Substitutions in a Minibinder for an Actinomycete Tail Assembly Chaperone

A leucine ringed by the binder's hydrophobic side chains marks the site on this target, a tail assembly chaperone from Actinomycetes, or possibly one domain of it. The binder is a helical protein of 94 residues. Every structure and binding outcome described here is computed rather than measured.

The target sequence is MTDNVIPENAIDFDAILAKRQEEVGSRDRFPLVFAGQTWWVMDPTLADDTWTEELRDLGYEQDEDGNVIEDDEGNPIELDSVDTVALVEHYLGTKQWEKFREAGGQSSYVLQALKIHLERQSDKDADGRPTQRSRSSRAIRRRSKRR

The starting binder is SKLEEFEERLDEFLEKASGLSEDDKEDRREIRRLIKELVDFIFENFSFEEVIELFFIVVKGIVEKGLDYVFLQFLYPFNIARYEYRKRKAKEEQ

Predicted starting complex, target first:
Amino acid sequence: MTDNVIPENAIDFDAILAKRQEEVGSRDRFPLVFAGQTWWVMDPTLADDTWTEELRDLGYEQDEDGNVIEDDEGNPIELDSVDTVALVEHYLGTKQWEKFREAGGQSSYVLQALKIHLERQSDKDADGRPTQRSRSSRAIRRRSKRR
Amino acid sequence: SKLEEFEERLDEFLEKASGLSEDDKEDRREIRRLIKELVDFIFENFSFEEVIELFFIVVKGIVEKGLDYVFLQFLYPFNIARYEYRKRKAKEEQ
């Protein structure tokens, strides 16, 4: 009698998130320290589908209840640009955003935190081991490959 | 090669975006168009593994130019394209 066999190619996302919780303190956010507090900003590389769907909706017109408005043909009405304050608010979430603003926080602080965080991720790849992705990046930065 | 074309497109994107102002409605519209063009090119021409590395190259370029508005506006369509790519890929697997 064979026991249950776990697929060898399974991606255990519970373990990935748990490891991050232990190492960082959050499964899908990174910390921003301001006004003596820690504020948890969504890491866009780890964001779940629900968060991403809500992000997408920010690019469309919405009614007073937050529902996407459709034209006469049933298509969402696209905005010319996504409001930057709305984007930043989404990265903190409404509850944190309100308290952050009360503490004197500004959208630019969250913007700078995102920039710094993503630059650190770019520079600190997988325990310093080169990946196929890292080697491709180095090849892209080389311009001496003319034939 | 597609990598050489990416490099040319990224350089052109950064140059054009540097000359545009977030305070001008026409420029905001142009920034959105330029970003969509670059994002579409990336997702149409590279594998998902390559797309992640190209993402960070673009982010570095935007940040080095100090283009804060462009940075936030780039993250928006890129994340949505990545999400839609994952959805399509999952649907196609049997």

That leucine is Leu118, and the binder meets it with Phe55 and Phe56 from helix 3 and Phe71 and Leu75 from helix 4. Helix 4 also reaches the target's Asp49, Leu55 and Arg56, while helix 2 faces the loop around the target's Asp80. Each round alters the running best, initially the starting design, and is compared with it.

Round 1 changes glutamate 50 to aspartate and valine 63 to proline, both in helix 3, and the design is predicted to bind much more weakly. Asp50 gains a salt bridge to the target's Arg143, but Pro63 loses the valine's contacts with the target's Lys115 and Glu119. The binder shifts, and its Asp68 no longer pairs with Lys115. Proline lacks the amide hydrogen a helix needs, making it the likelier cause, though neither substitution is tested alone.

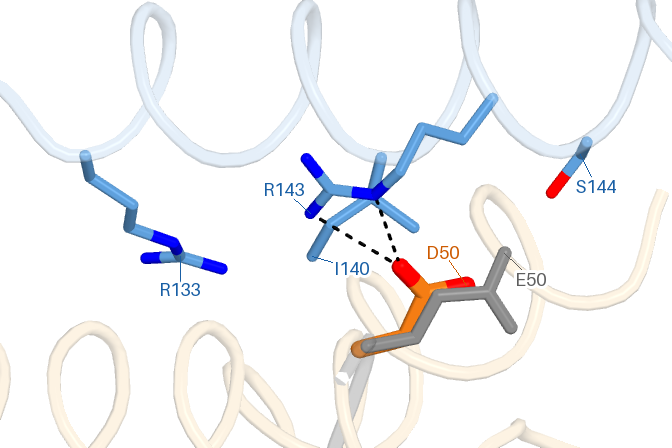
Glutamate 50 to aspartate near the target's Ile140 and Arg143, with the old side chain gray, the new one orange and target residues blue. Throughout, dashed lines are the polar contacts of just the one model drawn; the discussion ignores those that don't recur across predictions.

Round 2 converts isoleucine 80 to valine in helix 4. Predicted binding is weaker. Both side chains rest against the target's Arg56, but valine is one carbon shorter and may cover the arginine's aliphatic stem less fully.

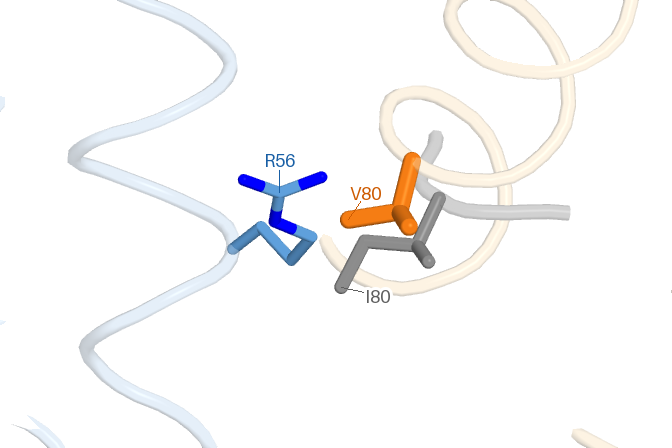
Isoleucine 80 to valine beside the target's Arg56.

Round 3 takes valine 63 to isoleucine, and this binder is predicted to bind more tightly. It touches the same target residues, Lys115 and Glu119, while the binder's Asp68 loses a hydrogen bond to the target's Gln112. Charged side chains have nonpolar stems, and the extra carbon probably fills the space between these two better. The design becomes the running best.

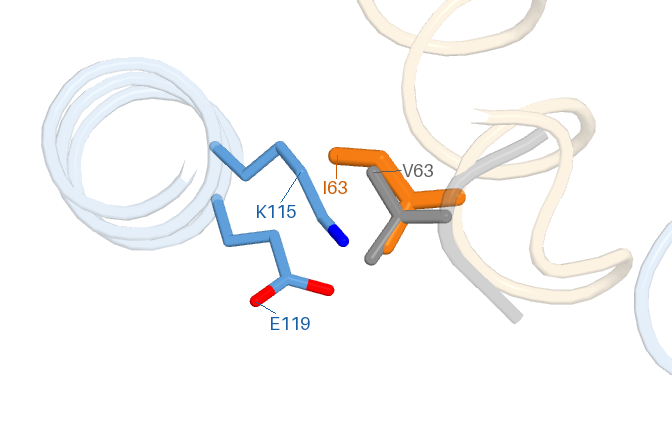
Valine 63 to isoleucine beside the target's Lys115 and Glu119.

Round 4 combines isoleucine 80 to valine with arginine 86 to glutamate in helix 4. The pair is predicted to bind more weakly. Arg86 forms a salt bridge with the target's Asp49, whereas Glu86 brings a like charge close to it. Repulsion is plausible, but Val80 is already unfavorable alone, so the charge reversal's share is uncertain.

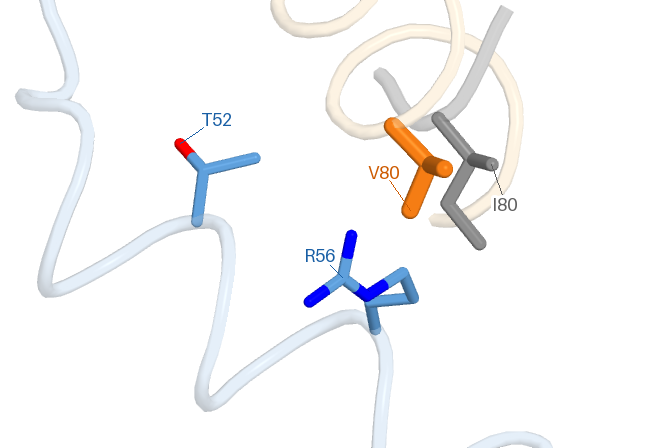
Isoleucine 80 to valine near the target's Thr52 and Arg56.

In round 5, glutamate 7 to leucine accompanies phenylalanine 56 to lysine, and weaker binding is predicted. Position 7, in helix 1, has no lasting contact in either design. Phe56 lies against the target's Leu118, Gln121 and Ser122, of which lysine keeps only Ser122. A flexible, charged side chain may cover this patch poorly, although Leu7 could also contribute.

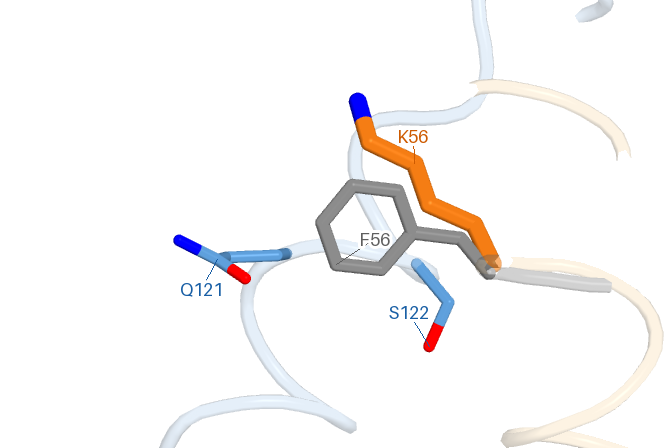
Phenylalanine 56 to lysine near the target's Gln121 and Ser122, with the old binder overlaid on the new pose.

Round 6 changes phenylalanine 48 to methionine in helix 3, leaving predicted binding about the same. Neither residue engages the target, and one hydrophobic side chain apparently serves as well as the other. The running best stands.

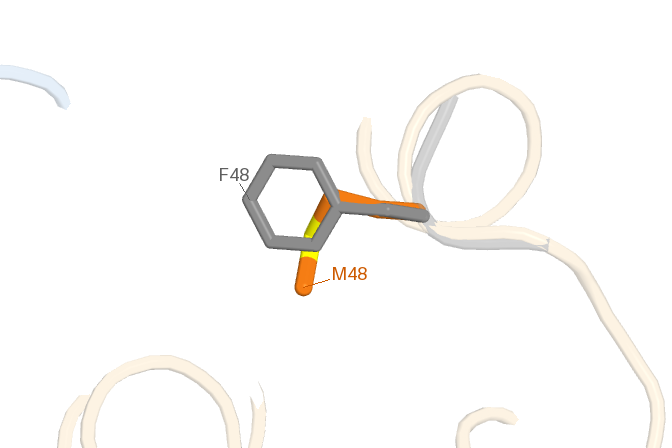
Phenylalanine 48 to methionine, with no target residue near enough to draw.

Round 7 brings arginine 82 to lysine in helix 4. The prediction hardly moves. Arginine donates hydrogen bonds to the backbone of the target's Pro44 and Thr45, and lysine keeps only the bond to Pro44. That may be enough at this loop, but Arg82 stays.

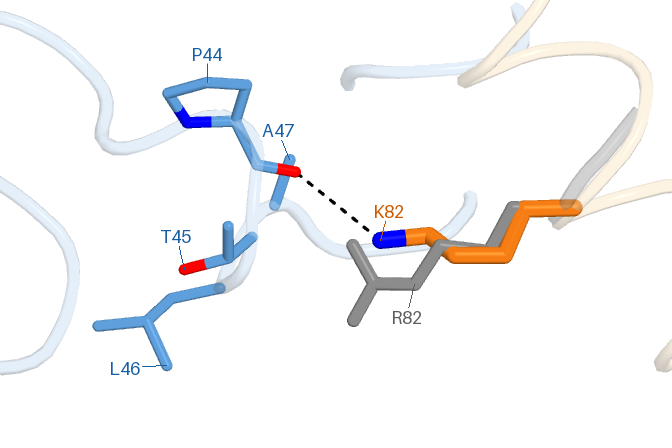
Arginine 82 to lysine beside the target's Pro44 and Thr45.

Round 8 makes the helix 4 substitution asparagine 79 to glutamate, which is predicted to bind about as tightly. Asparagine only grazes the target, whereas the longer glutamate reaches its Pro44 and Leu55 and hydrogen bonds to its Tyr91. The cost of partly burying a charge may cancel these gains, and Asn79 is retained.

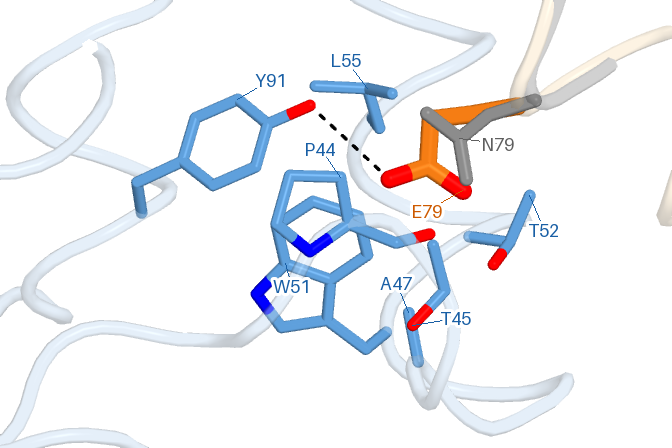
Asparagine 79 to glutamate among the target's Pro44, Leu55 and Tyr91.

Round 9 pairs asparagine 79 to methionine with tyrosine 83 to lysine, both in helix 4. This design is predicted to bind far more weakly. Met79 settles against the target's Pro44, Trp51 and Leu55. Lys83 keeps the tyrosine's target neighbors, Asp49, Thr52 and Glu53, and trades a hydrogen bond to Glu53 for a salt bridge, but also sits near the positive Arg56. Repulsion and the lost ring could explain the drop, as could crowding by methionine.

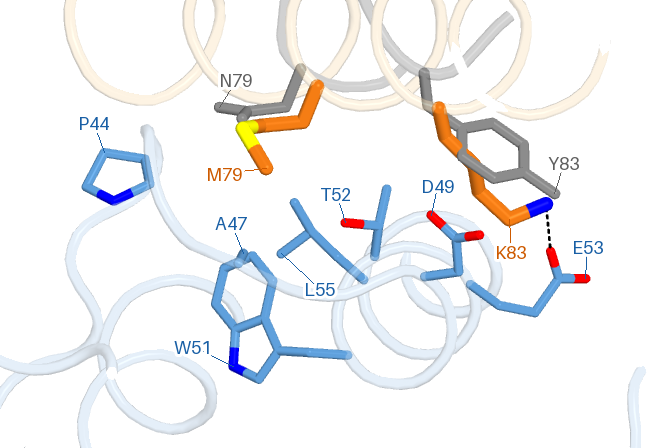
Asparagine 79 to methionine and tyrosine 83 to lysine near the target's Pro44, Trp51, Glu53 and Leu55.

With tyrosine 76 to phenylalanine and arginine 86 to glutamine, round 10 gives weaker predicted binding. The ring at 76, in helix 4, still lies among the target's Leu55, Arg56, Gly59 and Val82. However, it leaves Leu87 and, lacking a hydroxyl, cannot hydrogen bond to the backbone of Arg56 and Gly59. Gln86 gives up the salt bridge to the target's Asp49. Either loss could be responsible.

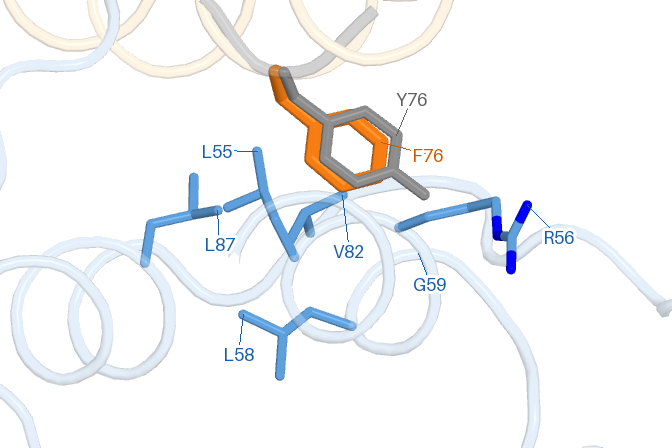
Tyrosine 76 to phenylalanine among the target's Leu55, Arg56, Gly59 and Val82.

Round 11 introduces phenylalanine 6 to leucine in helix 1 and glutamate 53 to glutamine in helix 3. Predicted binding is essentially unchanged. Position 6 stays clear of the target, and the binder's Glu53 only brushes the target's Arg133, Ser134 and Ser137, so glutamine probably forfeits little by losing touch. Neither substitution is kept.

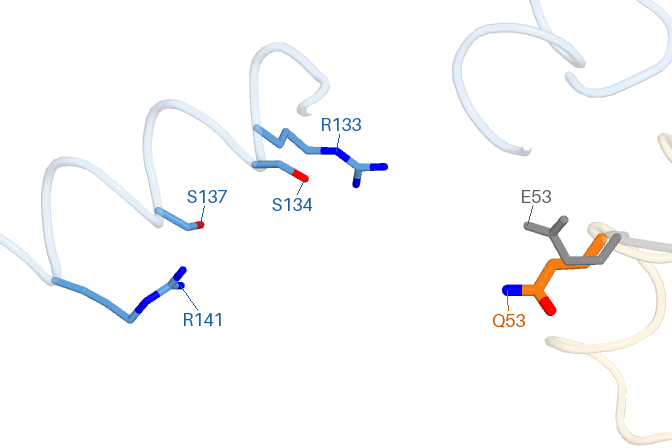
Glutamate 53 to glutamine near the target's Arg133, Ser134 and Ser137.

Round 12 changes phenylalanine 55 to methionine, with little effect on predicted binding. The ring meets the target's Thr45 and Leu118, while methionine merely skims Thr45. Other binder residues still cover Leu118, which may explain the tolerance. Phe55 remains.

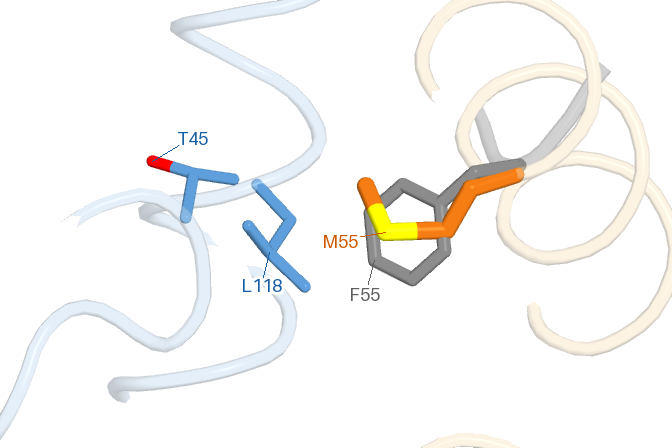
Phenylalanine 55 to methionine near the target's Thr45 and Leu118.

Round 13 joins arginine 28 to asparagine in helix 2 with leucine 72 to isoleucine in helix 4. The design is predicted to bind about equally well. Asn28 drops the arginine's hydrogen bond to the target's Ser81, while Ile72 adds the target's Thr84, Leu87 and Val88 to the existing contact with Leu111. The effects may offset or both be small, and neither substitution carries forward.

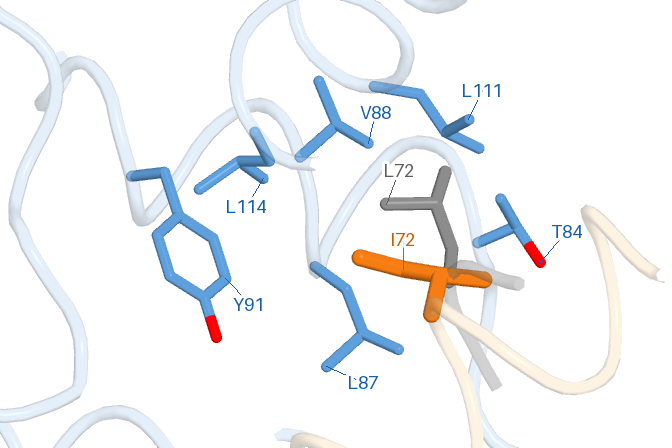
Leucine 72 to isoleucine among the target's Thr84, Leu87, Val88 and Leu111.

For round 14, aspartate 11 to serine and phenylalanine 71 to leucine, the prediction is about level with the running best, which is retained. Position 11, in helix 1, has no persistent target contact. Phe71 spans the target's Leu111, Leu114, Lys115 and Leu118, but leucine reaches only Lys115. Although the binder's Asp68 regains its hydrogen bond to the target's Gln112, the contacts do not readily explain such tolerance.

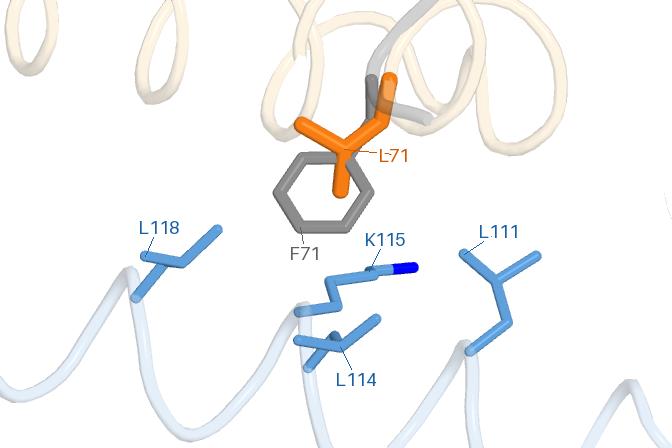
Phenylalanine 71 to leucine near the target's Leu111, Leu114, Lys115 and Leu118.

Round 15 combines phenylalanine 56 to leucine with proline 77 to histidine, and the result is predicted to bind more tightly. Leu56 leaves the target's Leu118 but, unlike lysine, keeps both Gln121 and Ser122. His77 makes glancing contact with the target's Glu78, where proline made none. In helix 2, the binder's Arg32 and Lys36 gain salt bridges to the target's Asp80 and Glu78, respectively. Removing a proline may relax helix 4, but the two substitutions cannot be credited separately. Both are kept.

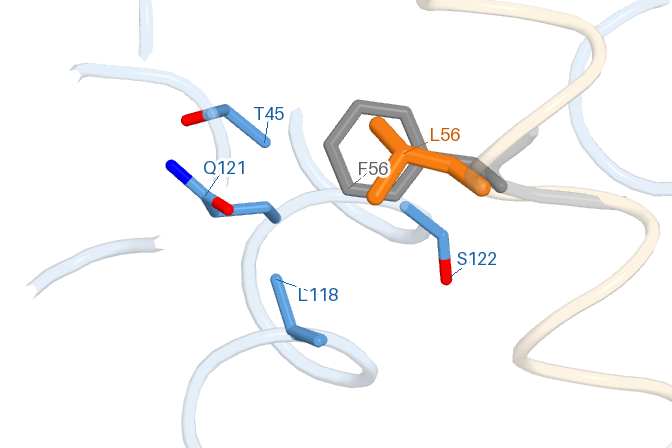
Phenylalanine 56 to leucine near the target's Leu118, Gln121 and Ser122.

The best design overall carries valine 63 to isoleucine, phenylalanine 56 to leucine and proline 77 to histidine. Its modelled interface is a confident prediction, and it is predicted to bind much more tightly than the start.

Its sequence is SKLEEFEERLDEFLEKASGLSEDDKEDRREIRRLIKELVDFIFENFSFEEVIELFLIVVKGIIEKGLDYVFLQFLYHFNIARYEYRKRKAKEEQ

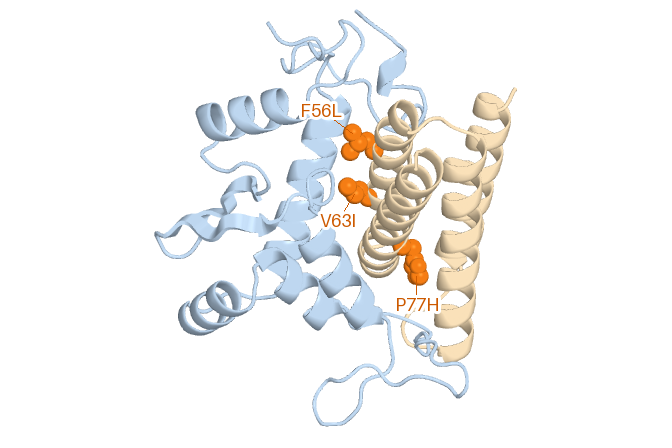
The final complex, with the target pale blue, the binder pale orange and side chains that differ from the start as orange spheres.

The predictions favor a binder whose helices 3 and 4 lay nonpolar side chains along the target, including the stems of its charged residues. The clearest preferences are isoleucine over valine at binder position 63, against Lys115 and Glu119, and at 80, against Arg56. Binder positions 55, 71, 72 and 75 cover the target's Leu111 to Leu118 face, with some latitude in shape at the first three, and leucine suits 56.

On evidence from paired substitutions, the predictions also favor keeping the binder's Tyr76 and Tyr83, which both pack and hydrogen bond, and Arg86 opposite the target's Asp49. Basic residues on helix 2 complement the target's Glu78 and Asp80, and arginine or lysine serves at binder position 82. The choices to avoid, on the same paired evidence, are proline at 63, lysine at 56 or 83, and glutamate or glutamine at 86.